# Designing an antibody Fv against an archaeal ubiquitin-like protein

The binder covers a surface where a strand lies beside a helix on an archaeal ubiquitin-like domain-containing protein. The strand offers backbone groups for hydrogen bonding, hydrophobic side chains lie between strand and helix, and several glutamates border the patch.

Target sequence: MPFRVKVRNAESGSTVDMELEQENTVEEIIEGAAGYWEKDAGAYVIRRGKKLLRGQQTVSEAGIQNNDELELIPDPEGGFSGPPY

The binder is an antibody Fv with this starting sequence: VH: EVQLVQSGAEVKKPGSSVKVSCKASGGNFRKSFLSWVRQAPGQGLEWMGVIVAKFNLINYAQKFQGRVTITADESTSTAYMELSSLRSEDTAVYYCARVIDFSTRRLYWGQGTLVTVSS VL: NFMLTQPHSVSESPGKTVTISCTRSSGSITDMYVQWYQQRPGSAPTTVIYEDSKRPSGVPDRFSGSIDSSSNSASLTISGLKTEDEADYYCQSKDKITGEKVFGGGTKLTVL

The predicted pose of the binder on its target:
Amino acid sequence: MPFRVKVRNAESGSTVDMELEQENTVEEIIEGAAGYWEKDAGAYVIRRGKKLLRGQQTVSEAGIQNNDELELIPDPEGGFSGPPY
Amino acid sequence: EVQLVQSGAEVKKPGSSVKVSCKASGGNFRKSFLSWVRQAPGQGLEWMGVIVAKFNLINYAQKFQGRVTITADESTSTAYMELSSLRSEDTAVYYCARVIDFSTRRLYWGQGTLVTVSS
Amino acid sequence: NFMLTQPHSVSESPGKTVTISCTRSSGSITDMYVQWYQQRPGSAPTTVIYEDSKRPSGVPDRFSGSIDSSSNSASLTISGLKTEDEADYYCQSKDKITGEKVFGGGTKLTVL
């Protein structure tokens, strides 16, 4: 059963509503939202509360629920490739 | 090959509605950004709104909010624009325009549909 | 929303170079990508530049796009002008807050 989430562009404060299915992946959400705001999807992740979500996990696996507010934020790991210390 | 084929010209009376269709071929229709843009005679281009079918993501220009409805039918790969409460200043060529997917931003244009609103 | 201001008309001789400006009234031209469209009389627009400076396949490399953040503007440059380049040209950007696409007023290019 499809449900709706609100995706906030953290850089502008703008939001869009997206209808999701349980089988949709976090990557698909990032692609749709980043595409709408003309951003490189590879540079962004989804934040849900305190969790950062990325990759092929499904809406179901990520625990995304109806009426959630998700944030599209720049990937905090996007500019660094060195080993962690 | 990307093509956008629109429905034929229409003549309407003030106060009525018009529904223009845009059949898309090529690419992934669900992931396409399907926009509607109009051009009054001798005037420039005016954006009306957009739909992405995959997420039912819809945004209307504020000027048309309340009068325009944009929909998509995935089974026929067809987008629709309905404009209600027509006035003479709505006389224009109505274009559909498509970005094929979320990562590509090149816009492909339909041939246009002339809508004439006359008393 | 912001406005995109273009010169109403420009003209130049065949073989020469013309530049059409597109100045954003508020906010930054770098906020969102700029597209350029060509519209010949009686025809639908076609894309000649997208994502500020990219050309679709089939568009000659004499068409180029650029951004100047200091003047808050985009430019379309057409070198080696041909008579077939006579058309109306529109720039377009997007309002990052409202999501609305905004078109410039258009520029009539005459090749004499």

Binder residues are marked VH or VL, and numbering runs sequentially along each chain rather than following an antibody scheme. Every structure and outcome here reflects how a prediction model sees the interface, and none is a laboratory measurement.

## 1. VH phenylalanine 102 to tyrosine

VH Phe102, in CDR-H3, rests against Glu31 and Gly32 of the target helix. Is predicted binding diminished when it becomes tyrosine?

Yes, it is diminished, and the starting design remains the running best. The variant has no reliable pose, so its contacts are unknown. Glycine lets a ring lie close to the helix backbone, where an added hydroxyl may be hard to accommodate.

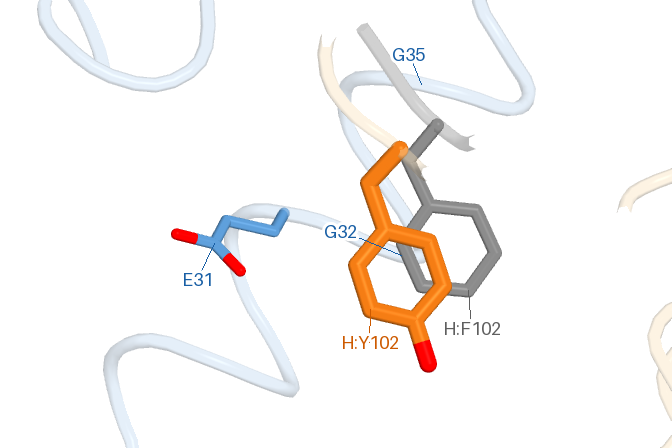
VH phenylalanine 102 to tyrosine, with the old side chain in gray, the new one in orange, and target Glu31, Gly32 and Gly35 in blue. Each close-up shows one of several predicted models, with close polar atoms joined by dashes; the text counts only contacts that most of the models share.

## 2. VH leucine 57 to phenylalanine

Consider phenylalanine in place of VH Leu57, a CDR-H2 residue touching target Val16 and Tyr36. Does it raise, lower or preserve predicted binding?

It lowers it sharply, and leucine stays. The complex can no longer be modelled with confidence. Both residues are hydrophobic, so shape is the likely problem: a broad, rigid ring may not fit between strand and helix.

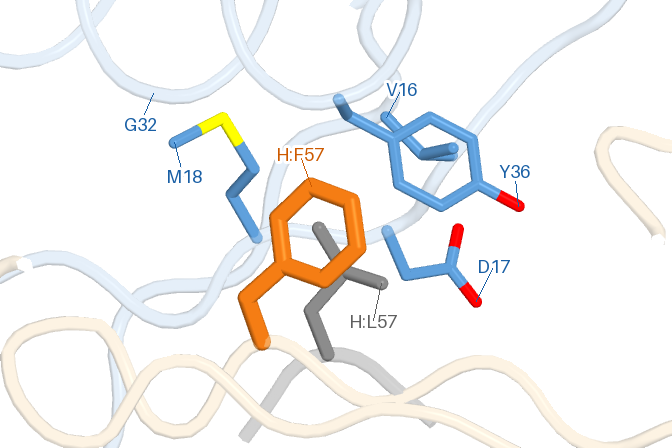
VH leucine 57 to phenylalanine, near target Val16, Met18 and Tyr36.

## 3. VL tyrosine 33 to tryptophan

VL Tyr33, in CDR-L1, lies against target Glu38 and makes a backbone hydrogen bond to it. Is a tryptophan variant expected to bind better or worse than the running best?

Neither; it is about the same, and tyrosine is retained. Tryptophan still meets Glu38 but lacks the hydrogen bond. The larger ring apparently brings no net benefit.

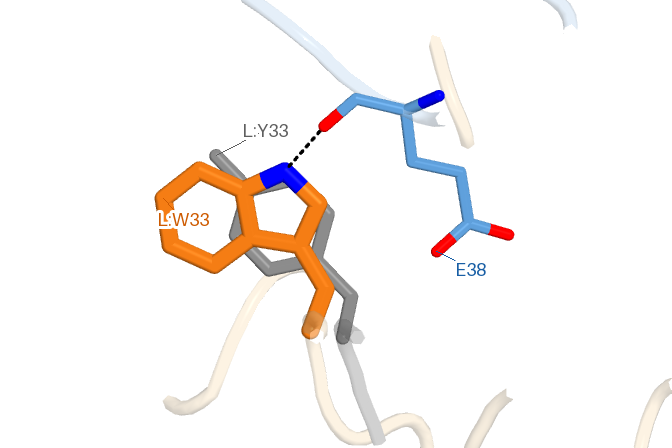
VL tyrosine 33 to tryptophan, beside target Glu38.

## 4. VH phenylalanine 33 to tyrosine

VH Phe33, in CDR-H1, covers target Gly35 and Tyr36. Is modelled binding weaker in the tyrosine variant?

Yes, much weaker, so the mutation is dropped. No dependable pose emerges. Since the only addition is a hydroxyl, the ring tip may sit where there is neither room nor a partner for a polar group.

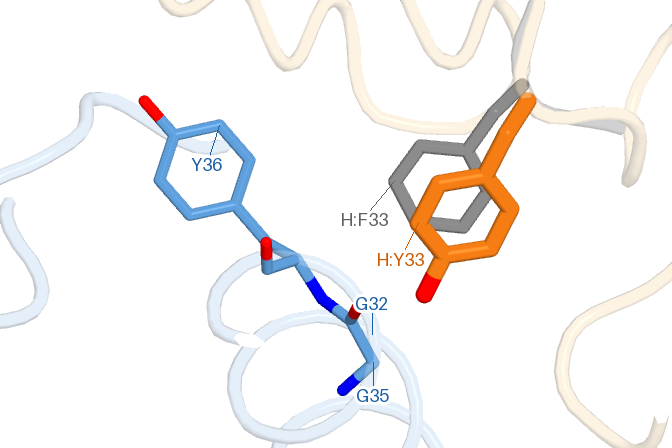
VH phenylalanine 33 to tyrosine, with target Gly32, Gly35 and Tyr36.

## 5. VH phenylalanine 55 to tyrosine

VH Phe55, in CDR-H2, contacts target Met18, Leu20 and Glu28, while its backbone hydrogen-bonds to that of Glu19. Does tyrosine here raise, lower or preserve computed binding?

It lowers it greatly, and the starting design still leads. The binder's placement becomes uncertain. Plausibly, the hydroxyl must shed water to approach Met18 and Leu20, whose nonpolar side chains offer little in return.

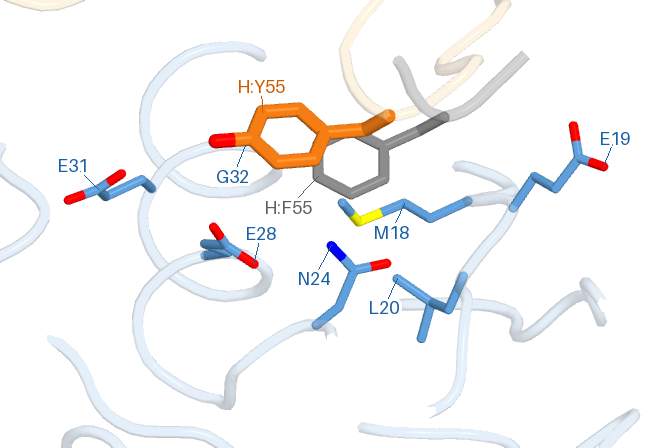
VH phenylalanine 55 to tyrosine, among target Met18, Glu19, Leu20 and Glu28.

## 6. VL lysine 96 to leucine

VL Lys96, in CDR-L3, only grazes target Ser12, Ser14 and Trp37. With leucine here, is predicted binding better or worse?

Better, and this variant becomes the running best. Leucine settles against target Ser12, although VL Tyr33 loses both its packing and its hydrogen bond with Glu38. A nonpolar side chain may be easier to place at this edge than a charge with no partner.

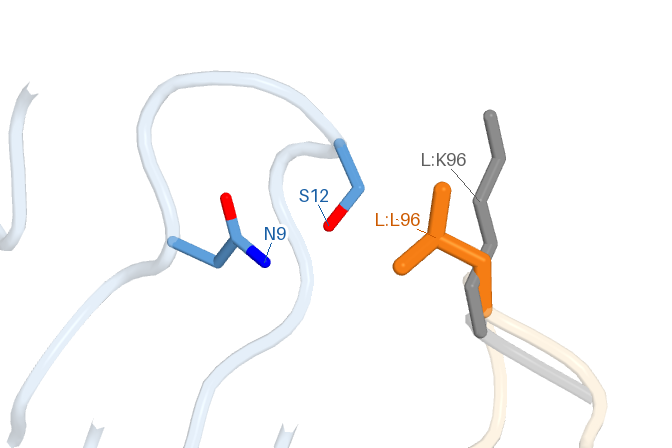
VL lysine 96 to leucine, near target Asn9 and Ser12.

## 7. VL methionine 32 to arginine

In the running best, VL Met32 of CDR-L1 leans on target Glu38. Does arginine in its place diminish predicted binding?

Yes, severely, and the mutation is discarded. A salt bridge with Glu38 might seem likely, but there is no trustworthy pose to show one. The bulky, charged group may simply fit poorly here.

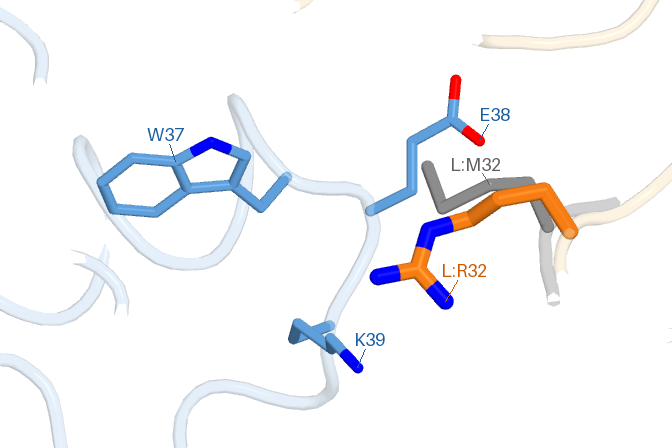
VL methionine 32 to arginine, with target Trp37, Glu38 and Lys39.

## 8. VH arginine 105 to glutamine

Consider glutamine for VH Arg105, which reaches from CDR-H3 to touch target Glu38 and hydrogen-bond to the backbone of Lys39. Does modelled binding rise, fall or hold?

It rises, and VH Gln105 joins VL Leu96 in the running best. Glutamine keeps the Glu38 contact and gives up the bond to Lys39, while VL Tyr33 regains its packing and backbone hydrogen bond with Glu38. The shorter side chain may let that glutamate sit more comfortably between VH and VL.

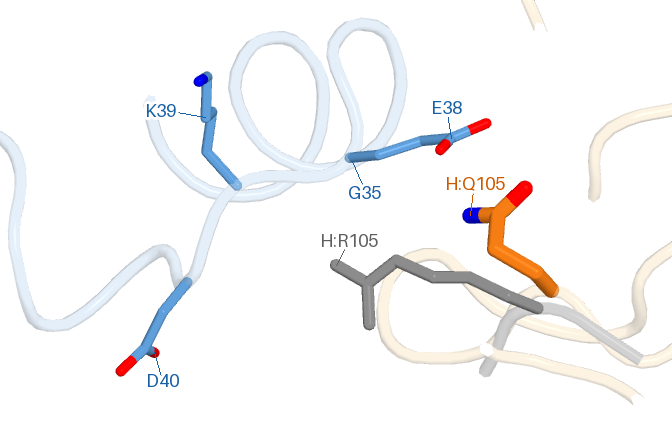
VH arginine 105 to glutamine, near target Glu38, Lys39 and Asp40.

## 9. VH asparagine 59 to aspartate

VH Asn59, in CDR-H2, hydrogen-bonds to target Tyr36 and also rests against it at this stage. Is the aspartate variant predicted to bind better or worse?

Far worse, so asparagine stays. Aspartate keeps the hydrogen bond but loses the packing, a small change that hardly explains so large a drop. The cost may come from bringing a negative charge toward an already acidic surface.

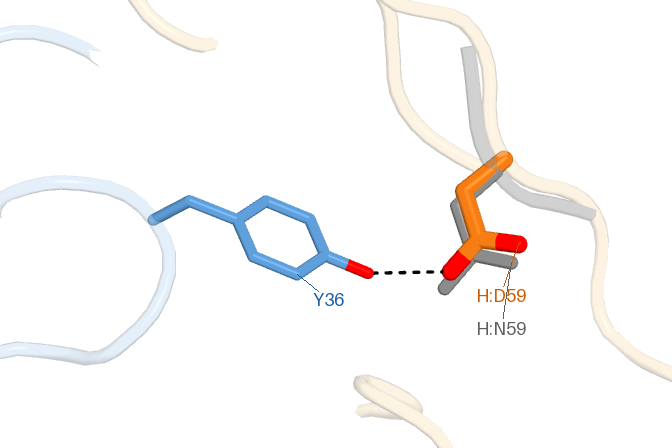
VH asparagine 59 to aspartate, beside target Tyr36.

## 10. VL methionine 32 to glycine

VL Met32 now contacts target Trp37 and Glu38. Is computed binding diminished when glycine removes its side chain?

No, it is enhanced, and the mutation is carried forward. Glycine itself scarcely reaches Glu38. However, VL Leu96 leaves target Ser12, gains a backbone hydrogen bond to Trp37 and packs against Glu38, while VH Leu57 picks up target Met18. Less bulk or more backbone freedom may let neighboring loops seat better, which also fits the arginine result.

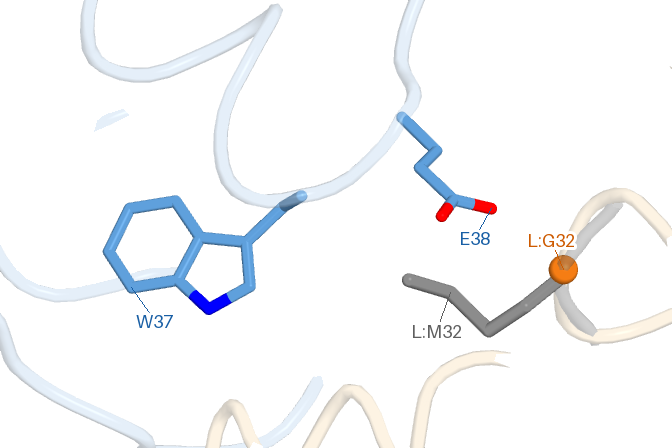
VL methionine 32 to glycine, with target Trp37 and Glu38.

## 11. VL leucine 96 to serine

VL Leu96 now lies against target Trp37 and Glu38, with a backbone hydrogen bond to Trp37. Does serine raise, lower or preserve predicted binding?

It lowers it, and leucine is kept. Serine trades those contacts for a backbone hydrogen bond to target Ser12, and VH Leu57 loses Met18. The new bond apparently cannot replace leucine's nonpolar surface.

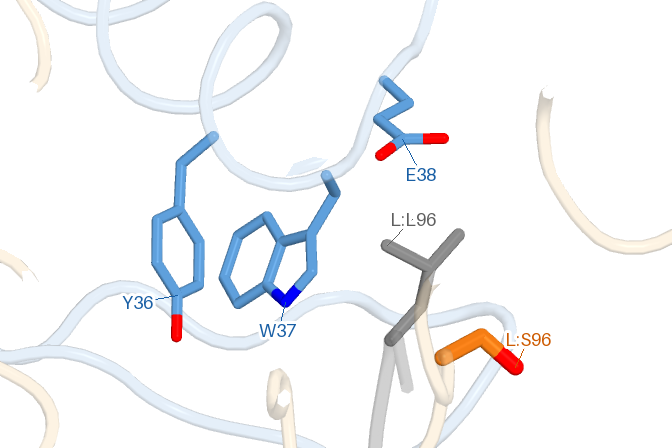
VL leucine 96 to serine, near target Tyr36, Trp37 and Glu38.

## 12. VL leucine 96 to valine

Suppose the same leucine, with its contacts to target Trp37 and Glu38, becomes valine. Is expected binding better or worse than in the running best?

Worse, and the running best stands. Valine only brushes target Ser12, Ser14 and Trp37. VH Asn59 gains packing with Tyr36, but VH Leu57 again loses Met18. Hydrophobicity alone seems insufficient without leucine's reach.

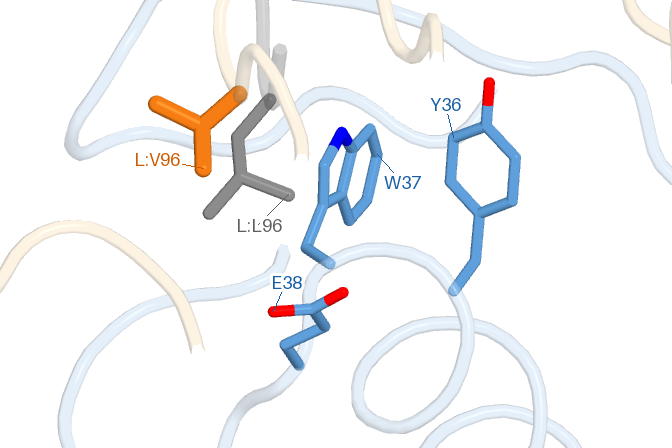
VL leucine 96 to valine, near target Tyr36, Trp37 and Glu38.

## 13. VH phenylalanine 55 to glutamate

VH Phe55 sits on target Met18 and Leu20 and pairs its backbone with that of Glu19. Is predicted binding reduced in the glutamate variant?

Yes, drastically, and phenylalanine remains. No convincing bound arrangement is found. Glutamate probably forfeits the hydrophobic packing while putting a negative charge near target Glu19 and Glu28. Together with the tyrosine result, this suggests a site that disfavors polar groups.

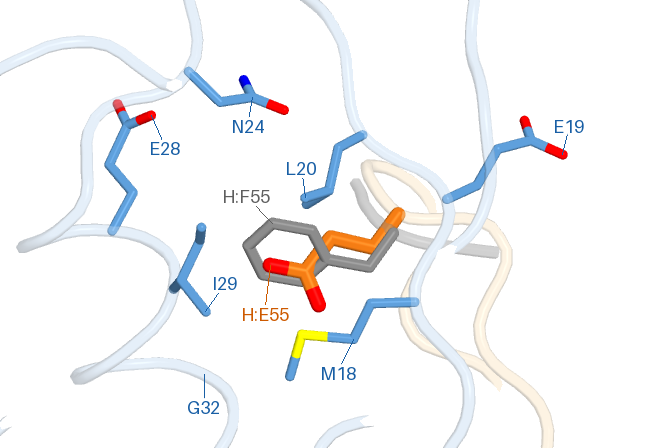
VH phenylalanine 55 to glutamate, laid onto the earlier design's pose, with target Met18, Glu19, Leu20 and Glu28.

## 14. VH asparagine 59 to methionine

Consider methionine for VH Asn59, whose contact is now a hydrogen bond to target Tyr36. Does modelled binding rise, fall or hold?

It falls, and the mutation is not kept. Methionine packs against Tyr36 without the hydrogen bond; VL Lys94 also gains packing there, and VH Leu57 loses Met18. Read alongside aspartate, this points to a preference for a neutral hydrogen-bonding side chain.

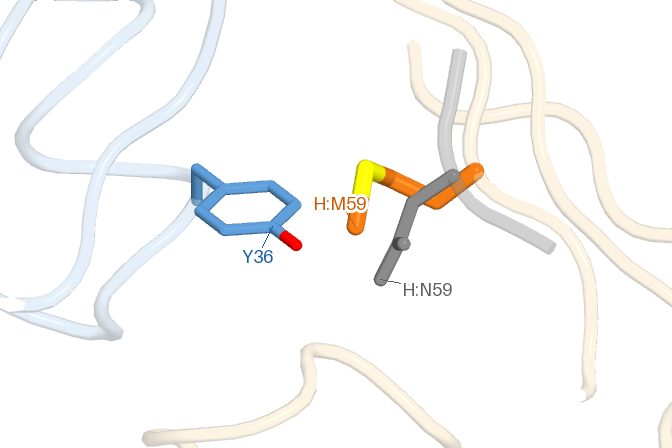
VH asparagine 59 to methionine, beside target Tyr36.

## 15. VH lysine 54 to histidine

VH Lys54, in CDR-H2, lies along target Glu28 and forms a salt bridge with it. Is the histidine variant predicted to bind better or worse?

Neither; it is roughly level, and the running best is unchanged. Histidine makes only glancing contact with target Glu19, Asn24 and Glu28. VH Lys31 takes over both the packing and the salt bridge with Glu28, which may offset the loss.

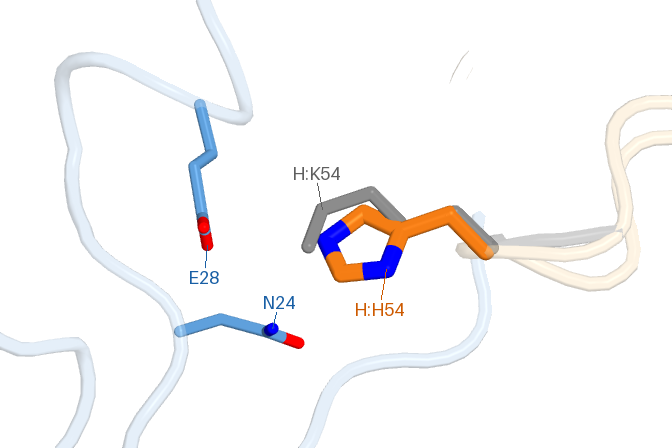
VH lysine 54 to histidine, with target Asn24 and Glu28.

## 16. VH lysine 54 to leucine

Is predicted binding diminished when VH Lys54, with its packing and salt bridge to target Glu28, becomes leucine?

No, it is enhanced, and this variant becomes the running best. Leucine rests against Glu28, VH Lys31 again supplies packing and a salt bridge there, and VH Phe55 gains contact with target Ile29. Unlike histidine, leucine maintains the packing while a neighbor pairs the charge, which may explain its advantage.

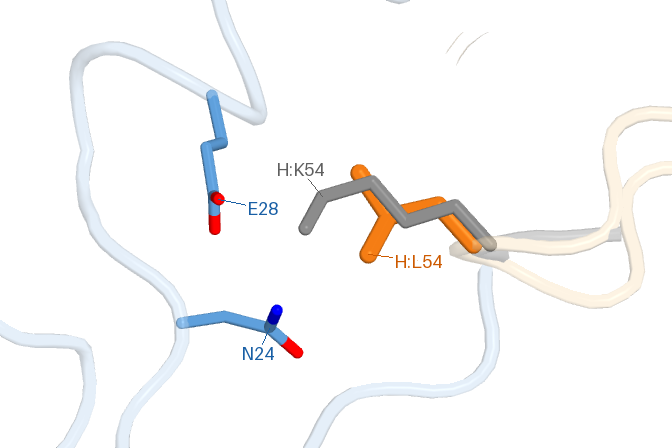
VH lysine 54 to leucine, with target Asn24 and Glu28.

## What does this target want from a binder?

The best design overall is variant 16, which carries VH Leu54, VH Gln105, VL Gly32 and VL Leu96. It is predicted to bind far better than the starting design, and its interface is modelled with confidence.

Final sequence: VH: EVQLVQSGAEVKKPGSSVKVSCKASGGNFRKSFLSWVRQAPGQGLEWMGVIVALFNLINYAQKFQGRVTITADESTSTAYMELSSLRSEDTAVYYCARVIDFSTQRLYWGQGTLVTVSS VL: NFMLTQPHSVSESPGKTVTISCTRSSGSITDGYVQWYQQRPGSAPTTVIYEDSKRPSGVPDRFSGSIDSSSNSASLTISGLKTEDEADYYCQSKDLITGEKVFGGGTKLTVL

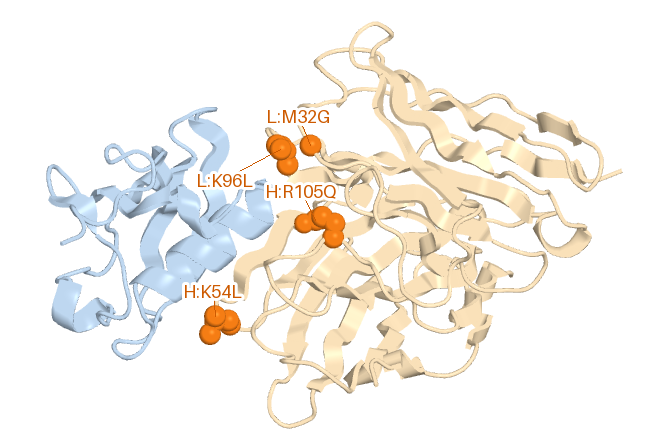
The whole final complex, with the target in pale blue, the binder in pale orange, and side chains that differ from the start as orange spheres.

The predictions favor a closely fitted hydrophobic center. VH Phe55 covers target Met18, Leu20 and Ile29, VH Leu57 spans Val16, Met18 and Tyr36, and VH Phe33 and Phe102 lie over the helix glycines. Tyrosine is disfavored at all three phenylalanines, as are glutamate at VH 55 and phenylalanine at VH 57.

Around that center, the modelled interface holds the target strand through hydrogen bonds from VH Phe55 and Asn56 to Glu19 and from VL Ile97 to Ser14. Target Tyr36 is best served by neutral asparagine at VH 59, rather than aspartate or methionine. For target Glu28, the favored arrangement is leucine at VH 54 with a salt bridge from VH Lys31.

Near target Trp37 and Glu38, the predictions favor leucine at VL 96 over serine, valine or lysine, along with glycine at VL 32 and glutamine at VH 105; VL 33 accepts tyrosine or tryptophan. Despite the target's acidity, they argue against choosing a long, positive side chain merely because a glutamate is nearby.